# Editing a nanobody against a YggU family protein

The target was a YggU family protein from the Aspergillaceae, a family of fungi.

Target sequence: MTTPPILRLIPAVSPKSRVASQLPRRYSLQITCNVKPNASNNREGIVNISADRVSVCVAAVPRNGEANAAASRIVAQAFKVPKSDVEVIRGLKSRDKILSIANLEIGSQSEADFIQQAHERLRKALI

Starting nanobody sequence: QVQLQESGGGLVQAGGSLRLSCAASGNRELLFLLGWYRQAPGKEREFVAAIYESGYAFYADSVKGRFTISRDNAKNTVYLQMNSLKPEDTAVYYCASYAGKYWGQGTQVTVSS

The site combined a helical stretch from Ala112 to Arg123 with the target's N-terminal segment and the strand and loop from Asn48 to Asp52. Numbering runs sequentially along each chain and follows no antibody scheme. Every structure and binding outcome here was computed, not measured. The starting nanobody had no reliably modelled position on the target, and each step edited the running best.

Step 1. A quick pass on Tyr56 to Phe and Phe58 to Tyr, both in CDR2, predicted that the pair helped binding. The nanobody now settled into a defined pose. Phe56 rested against the target's Pro5, while Tyr58 lay over Ala112 and Ile115 and hydrogen-bonded to Gln116. Aromatic rings suit such nonpolar surfaces, and tyrosine adds a hydroxyl for a polar neighbor. Neither edit could claim the credit alone, and both were carried forward.

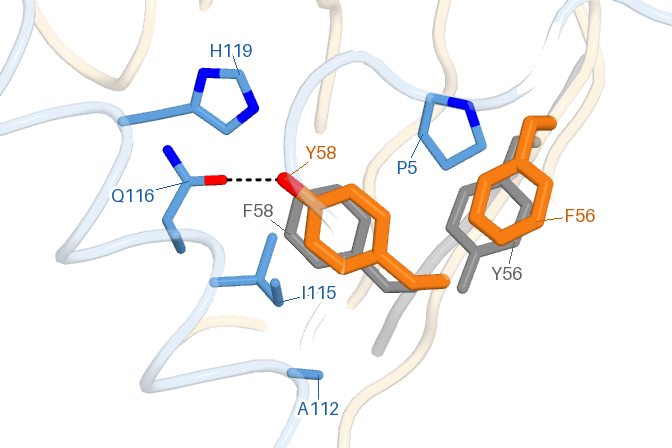
Tyr56 to Phe and Phe58 to Tyr near the target's Pro5, Ala112, Ile115 and Gln116, with old side chains gray, new ones orange and target residues blue. Throughout, dashed lines are the polar contacts of just the one model drawn; some don't hold up in repeat predictions, and the text doesn't count them.

Step 2. Ser54 to Thr, in CDR2, was predicted to be favorable for binding. Serine had only grazed the target's Thr3, whereas threonine sat firmly against it, plausibly thanks to its extra methyl group. The nanobody's Tyr52 and Glu53 also picked up contacts with the target's Ala51. Thr54 joined the running best.

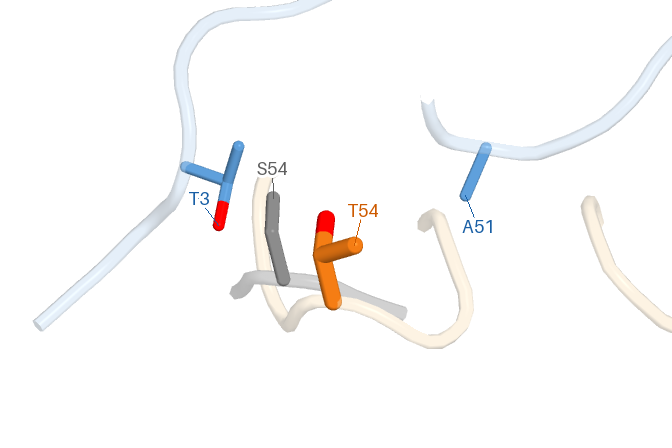
Ser54 to Thr, with the target's Thr3 and Ala51.

Step 3. With Tyr98 to Trp, in CDR3, the modelled affinity sank below the running best. Tyrosine had leaned on the target's Arg123 and Leu126, with its backbone hydrogen-bonded to Arg123. Tryptophan kept all of this and also reached Ile49, so the contacts did not explain the decline. Tyr98 stayed.

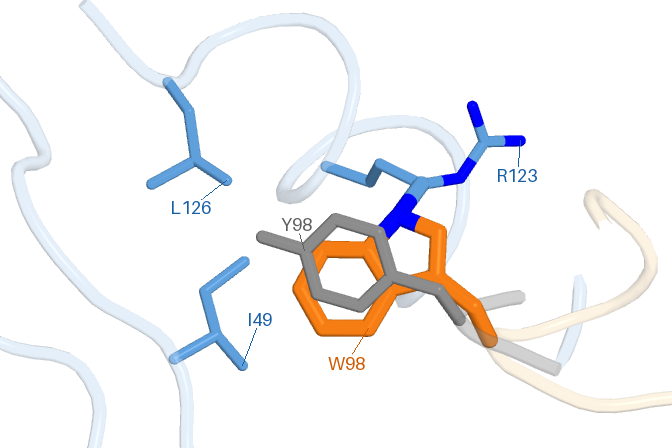
Tyr98 to Trp, with the target's Ile49, Arg123 and Leu126.

Step 4. Ala99 to Gly with Gly100 to Pro, both in CDR3, was expected to weaken the complex greatly. Ala99 had nestled against the target's His119 and Glu120 and made a backbone hydrogen bond to Arg123, which Gly100 just brushed. The variant had no dependable pose and was dropped. Losing a methyl group or forcing proline's rigid geometry on the loop could each have been responsible.

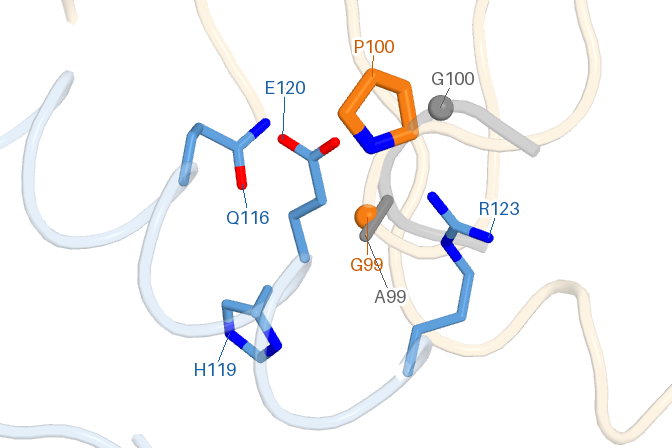
Ala99 to Gly and Gly100 to Pro, with the target's His119, Glu120 and Arg123.

Step 5. Thr54 to Asn seemed, in the prediction, to hurt binding. Threonine's close fit against the target's Thr3 gave way to glancing contacts with Thr2 and Thr3. The nanobody's Tyr52 also lost touch with Ile6, and its Glu53 with Ala51. Like serine, asparagine lacks a methyl group, which may be what this spot rewarded. Thr54 was retained.

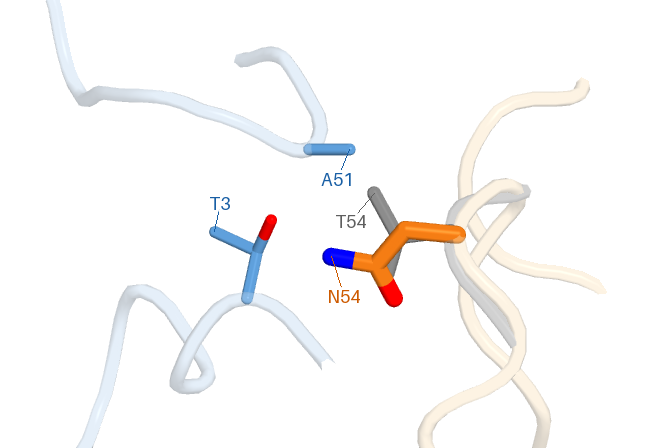
Thr54 to Asn, with the target's Thr3 and Ala51.

Step 6. After Tyr98 to Gln, the predicted affinity was far lower. The contacts with the target's Arg123 and Leu126 gave way to a complex that could not be modelled with confidence. A flexible amide is probably a poor substitute for a flat ring against arginine and leucine. The edit was discarded.

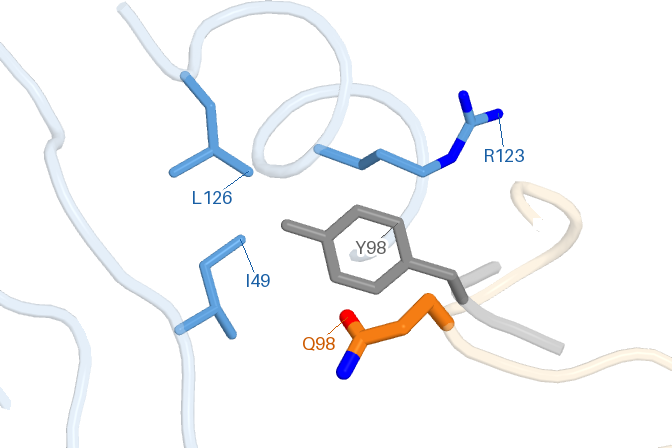
Tyr98 to Gln, with the target's Ile49, Arg123 and Leu126.

Step 7. Tyr58 to Leu looked very damaging to predicted binding. Tyrosine had covered the target's Ala112, Ile115 and Gln116 and hydrogen-bonded to the last of these. With leucine, no convincing pose emerged. Leucine is hydrophobic but has neither ring nor hydroxyl, suggesting that nonpolar bulk alone was not enough on this helix. Tyr58 remained.

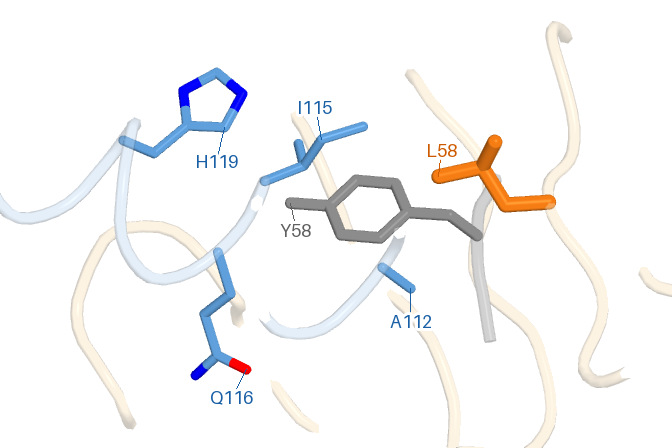
Tyr58 to Leu, with the target's Ala112, Ile115 and Gln116.

Step 8. Tyr52 to Asp, in CDR2, was computed to be strongly unfavorable for binding. Tyr52 had bridged three parts of the target, touching Pro5 and Ile6, Ala51, and His119, with which it also shared a hydrogen bond. The aspartate variant could not be placed reliably and was set aside. A short, charged side chain probably could not span this largely nonpolar space.

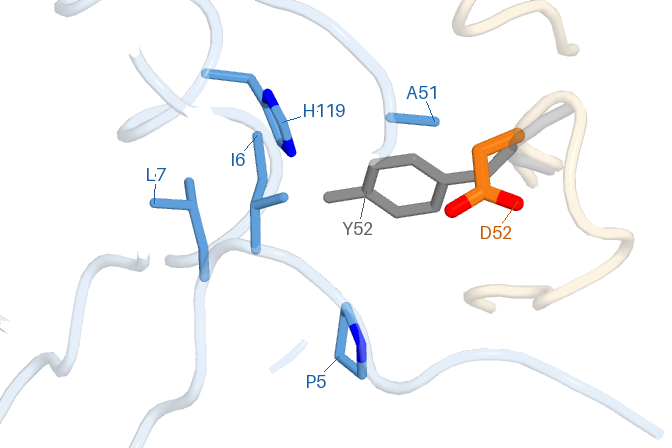
Tyr52 to Asp, laid onto the earlier design's pose, with the target's Pro5, Ile6, Ala51 and His119.

Step 9. The Ala99 to Asn variant's predicted affinity fell far below the running best. Alanine had fitted against the target's His119 and Glu120 while its backbone bonded to Arg123, but asparagine left the pose uncertain. The larger, polar side chain may have crowded the helix and pushed that backbone out of reach. Ala99 was kept.

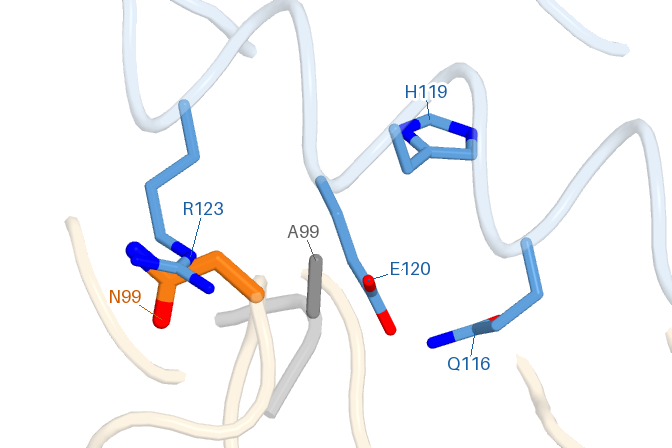
Ala99 to Asn, laid onto the earlier design's pose, with the target's His119, Glu120 and Arg123.

Step 10. Tyr52 to Ser together with Tyr98 to Leu was expected to weaken the complex severely. The pair removed one ring from among the target's Pro5, Ile6, Ala51 and His119, and another from beside Arg123 and Leu126. No trustworthy pose remained, and the damage could not be divided between the edits. Neither was adopted.

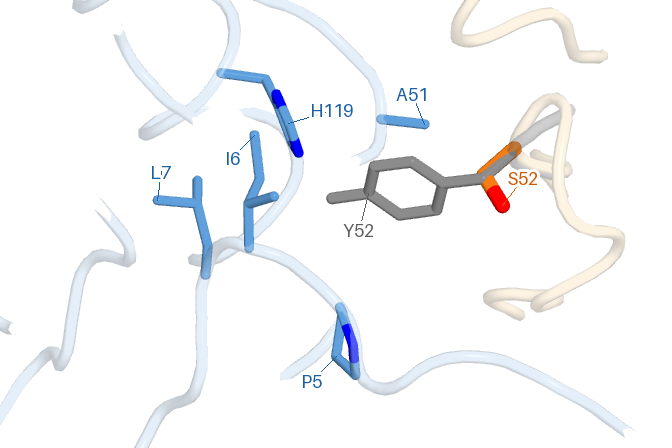
Tyr52 to Ser, laid onto the earlier design's pose, with the target's Pro5, Ile6, Ala51 and His119.

Step 11. Tyr52 to Gln appeared to hurt modelled binding badly. Glutamine traded tyrosine's contacts for a hydrogen bond to the backbone of the target's Leu7, and the nanobody shifted. Its Phe32 moved from Ile49 and Ser50 to Ile6 and Ile115, its Leu33 left His119, and its Glu29 met Arg123. The new contacts apparently could not replace a ring that had anchored the pose, so Tyr52 stayed.

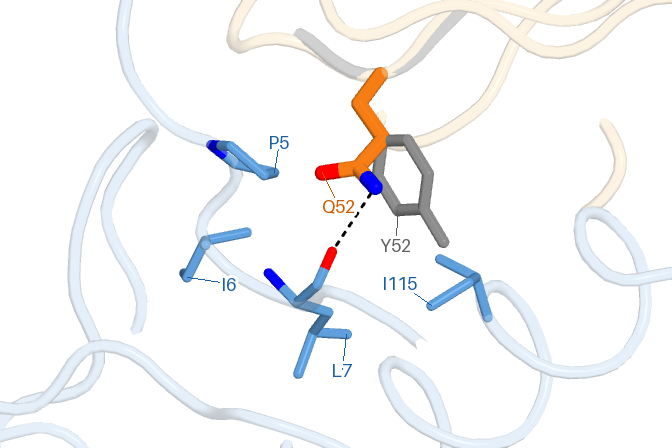
Tyr52 to Gln, with the old binder laid onto the new pose, near the target's Pro5, Ile6, Leu7 and Ile115.

Step 12. After Ala50 to Val, in CDR2, the computed affinity was much lower. Alanine had made only faint contact with the target's Gln116, yet valine left the nanobody without a settled pose. So light a contact explained little, though a branched side chain may have lacked room. The edit was not kept.

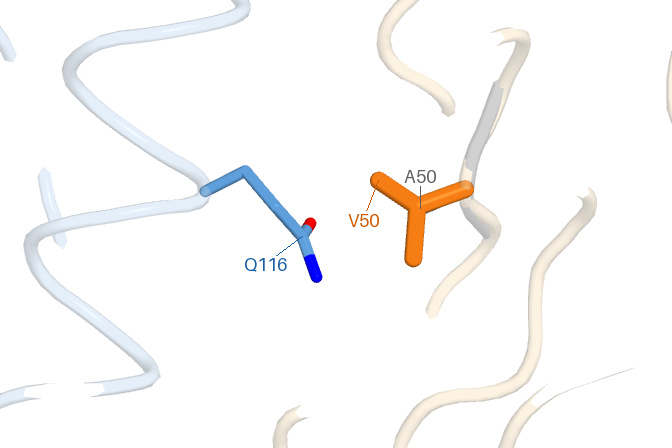
Ala50 to Val, laid onto the earlier design's pose, with the target's Gln116.

Step 13. A look at Tyr52 to His with Phe56 to Leu predicted a heavy loss of binding. The nanobody took up a different pose. His52 hydrogen-bonded to the target's Gln30 in place of His119, and Leu56 touched Ile10 where phenylalanine had met Thr2 and Pro5. The smaller side chains may have been unable to hold the original arrangement, though their effects were not separable. Both were dropped.

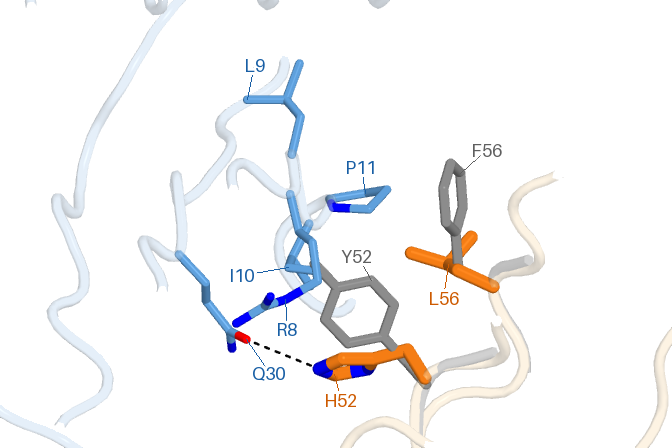
Tyr52 to His and Phe56 to Leu, with the old binder laid onto the new pose, near the target's Ile10 and Gln30.

Step 14. Tyr98 to Thr was predicted to be highly unfavorable for binding. Tyrosine had lain along the target's Arg123 and Leu126, whereas the threonine variant found no secure placement. Threonine keeps a hydroxyl but little of the reach. Since tryptophan had preserved the pose and glutamine had not, an aromatic ring seemed important here, with tyrosine the best fit tried. The running best was unchanged.

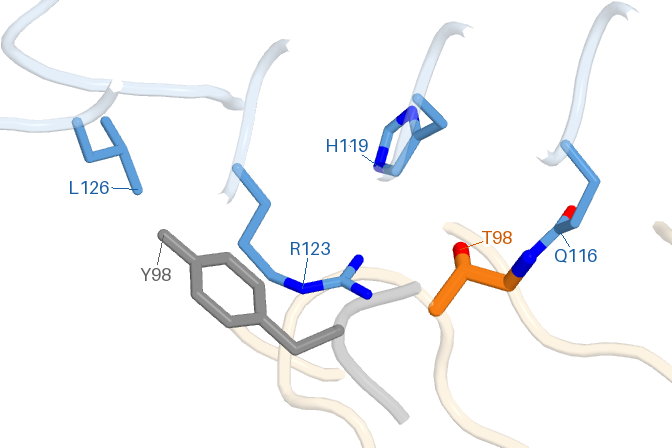
Tyr98 to Thr, with the target's Arg123 and Leu126.

Step 15. For Tyr59 to Ile, in CDR2, the expected affinity dropped far beneath the running best. Tyr59 had merely skimmed the target's Ala112, yet isoleucine left the pose unresolved. The contacts did not account for this, although the tyrosine may have supported the nanobody's own structure next to Tyr58. It was left in place.

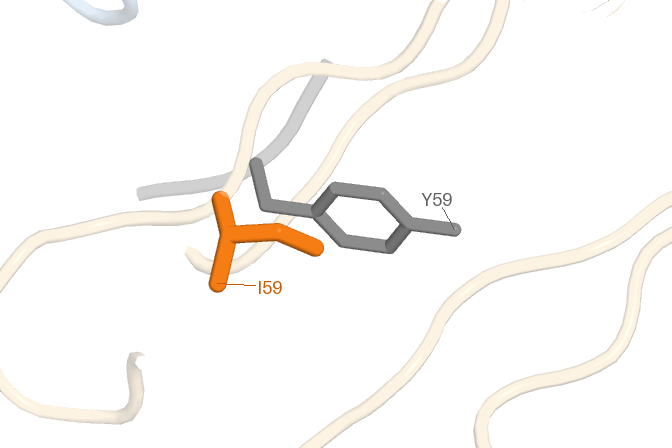
Tyr59 to Ile, with no target residue close enough to be drawn.

Step 16. Phe56 to Asn was expected to weaken the complex considerably. Phenylalanine had rested on the target's Thr2 and Pro5. Asparagine still touched Pro5 and added a hydrogen bond to the Thr3 backbone, but the nanobody's Thr54 lost its contact with Thr3. A hydrogen bond to a probably mobile terminus seemed poor compensation for a broad nonpolar face. Phe56 stayed.

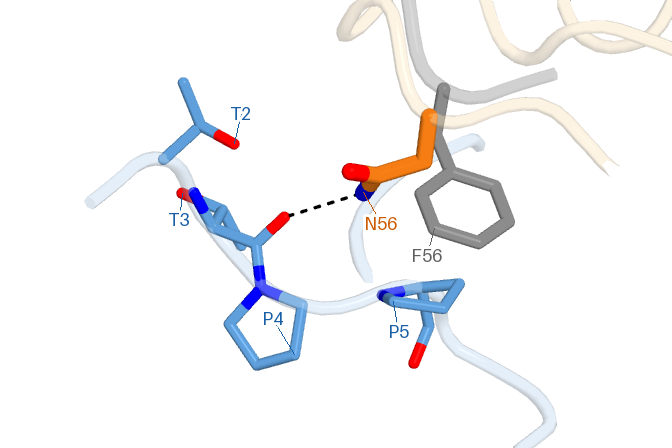
Phe56 to Asn, with the target's Thr2, Thr3 and Pro5.

Step 17. Phe32 to Tyr, in CDR1, seemed to help predicted binding a great deal. Phenylalanine had sat against the target's Ile49 and Ser50. Tyrosine kept both contacts and also reached His119, forming a hydrogen bond to it. The added hydroxyl likely let one residue link strand and helix, outweighing the loss of the nanobody's Tyr37 hydrogen bond to Glu120 and its Glu53 contact with Ala51. This variant became the running best.

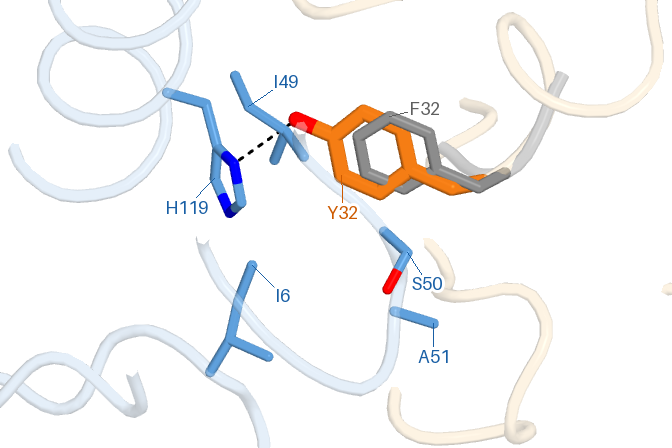
Phe32 to Tyr, with the target's Ile49, Ser50 and His119.

The best design overall carried Phe32 to Tyr, Ser54 to Thr, Tyr56 to Phe and Phe58 to Tyr. It was predicted to bind far better than the start, with a confidently modelled interface.

Final nanobody sequence: QVQLQESGGGLVQAGGSLRLSCAASGNRELLYLLGWYRQAPGKEREFVAAIYETGFAYYADSVKGRFTISRDNAKNTVYLQMNSLKPEDTAVYYCASYAGKYWGQGTQVTVSS

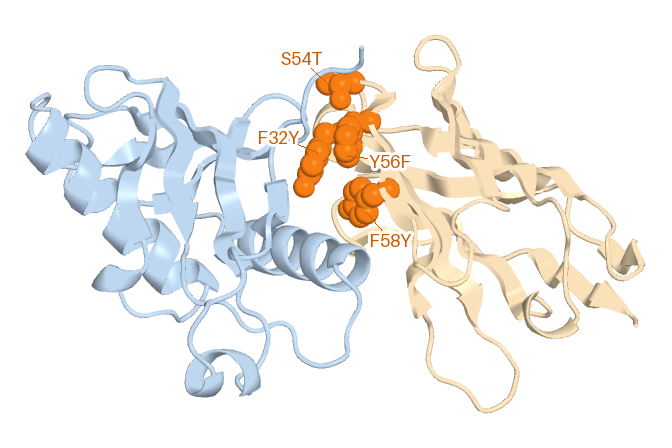
The whole final complex, with the target pale blue, the nanobody pale orange and side chains that differ from the start as orange spheres.

The predictions favored a binder that met this target with aromatic rings and well-placed hydrogen bonds. The nanobody's Tyr32 and Tyr52 both bonded to the target's His119, with the first ring against Ile49 and Ser50 and the second against Pro5, Ile6 and Ala51. Tyr58 covered Ala112 and Ile115 and bonded to Gln116. The nanobody's Leu33, Tyr37, Phe47 and Lys101 also lined the helix but were never varied.

At the target's N-terminus, the models preferred nonpolar contact, with Phe56 against Pro5 and the compact Thr54 against Thr3. In CDR3 they preferred tyrosine at 98 and a small alanine at 99, both offering their backbones to the target's Arg123.

The predictions argued against replacing the rings at 52, 56, 58 and 98 with smaller side chains, enlarging Ala50 or Ala99, and disturbing Tyr59 despite its light contact. An extra contact was no guarantee either, as Trp98 showed. The favored edits were small ones, each a matter of a single hydroxyl or methyl group.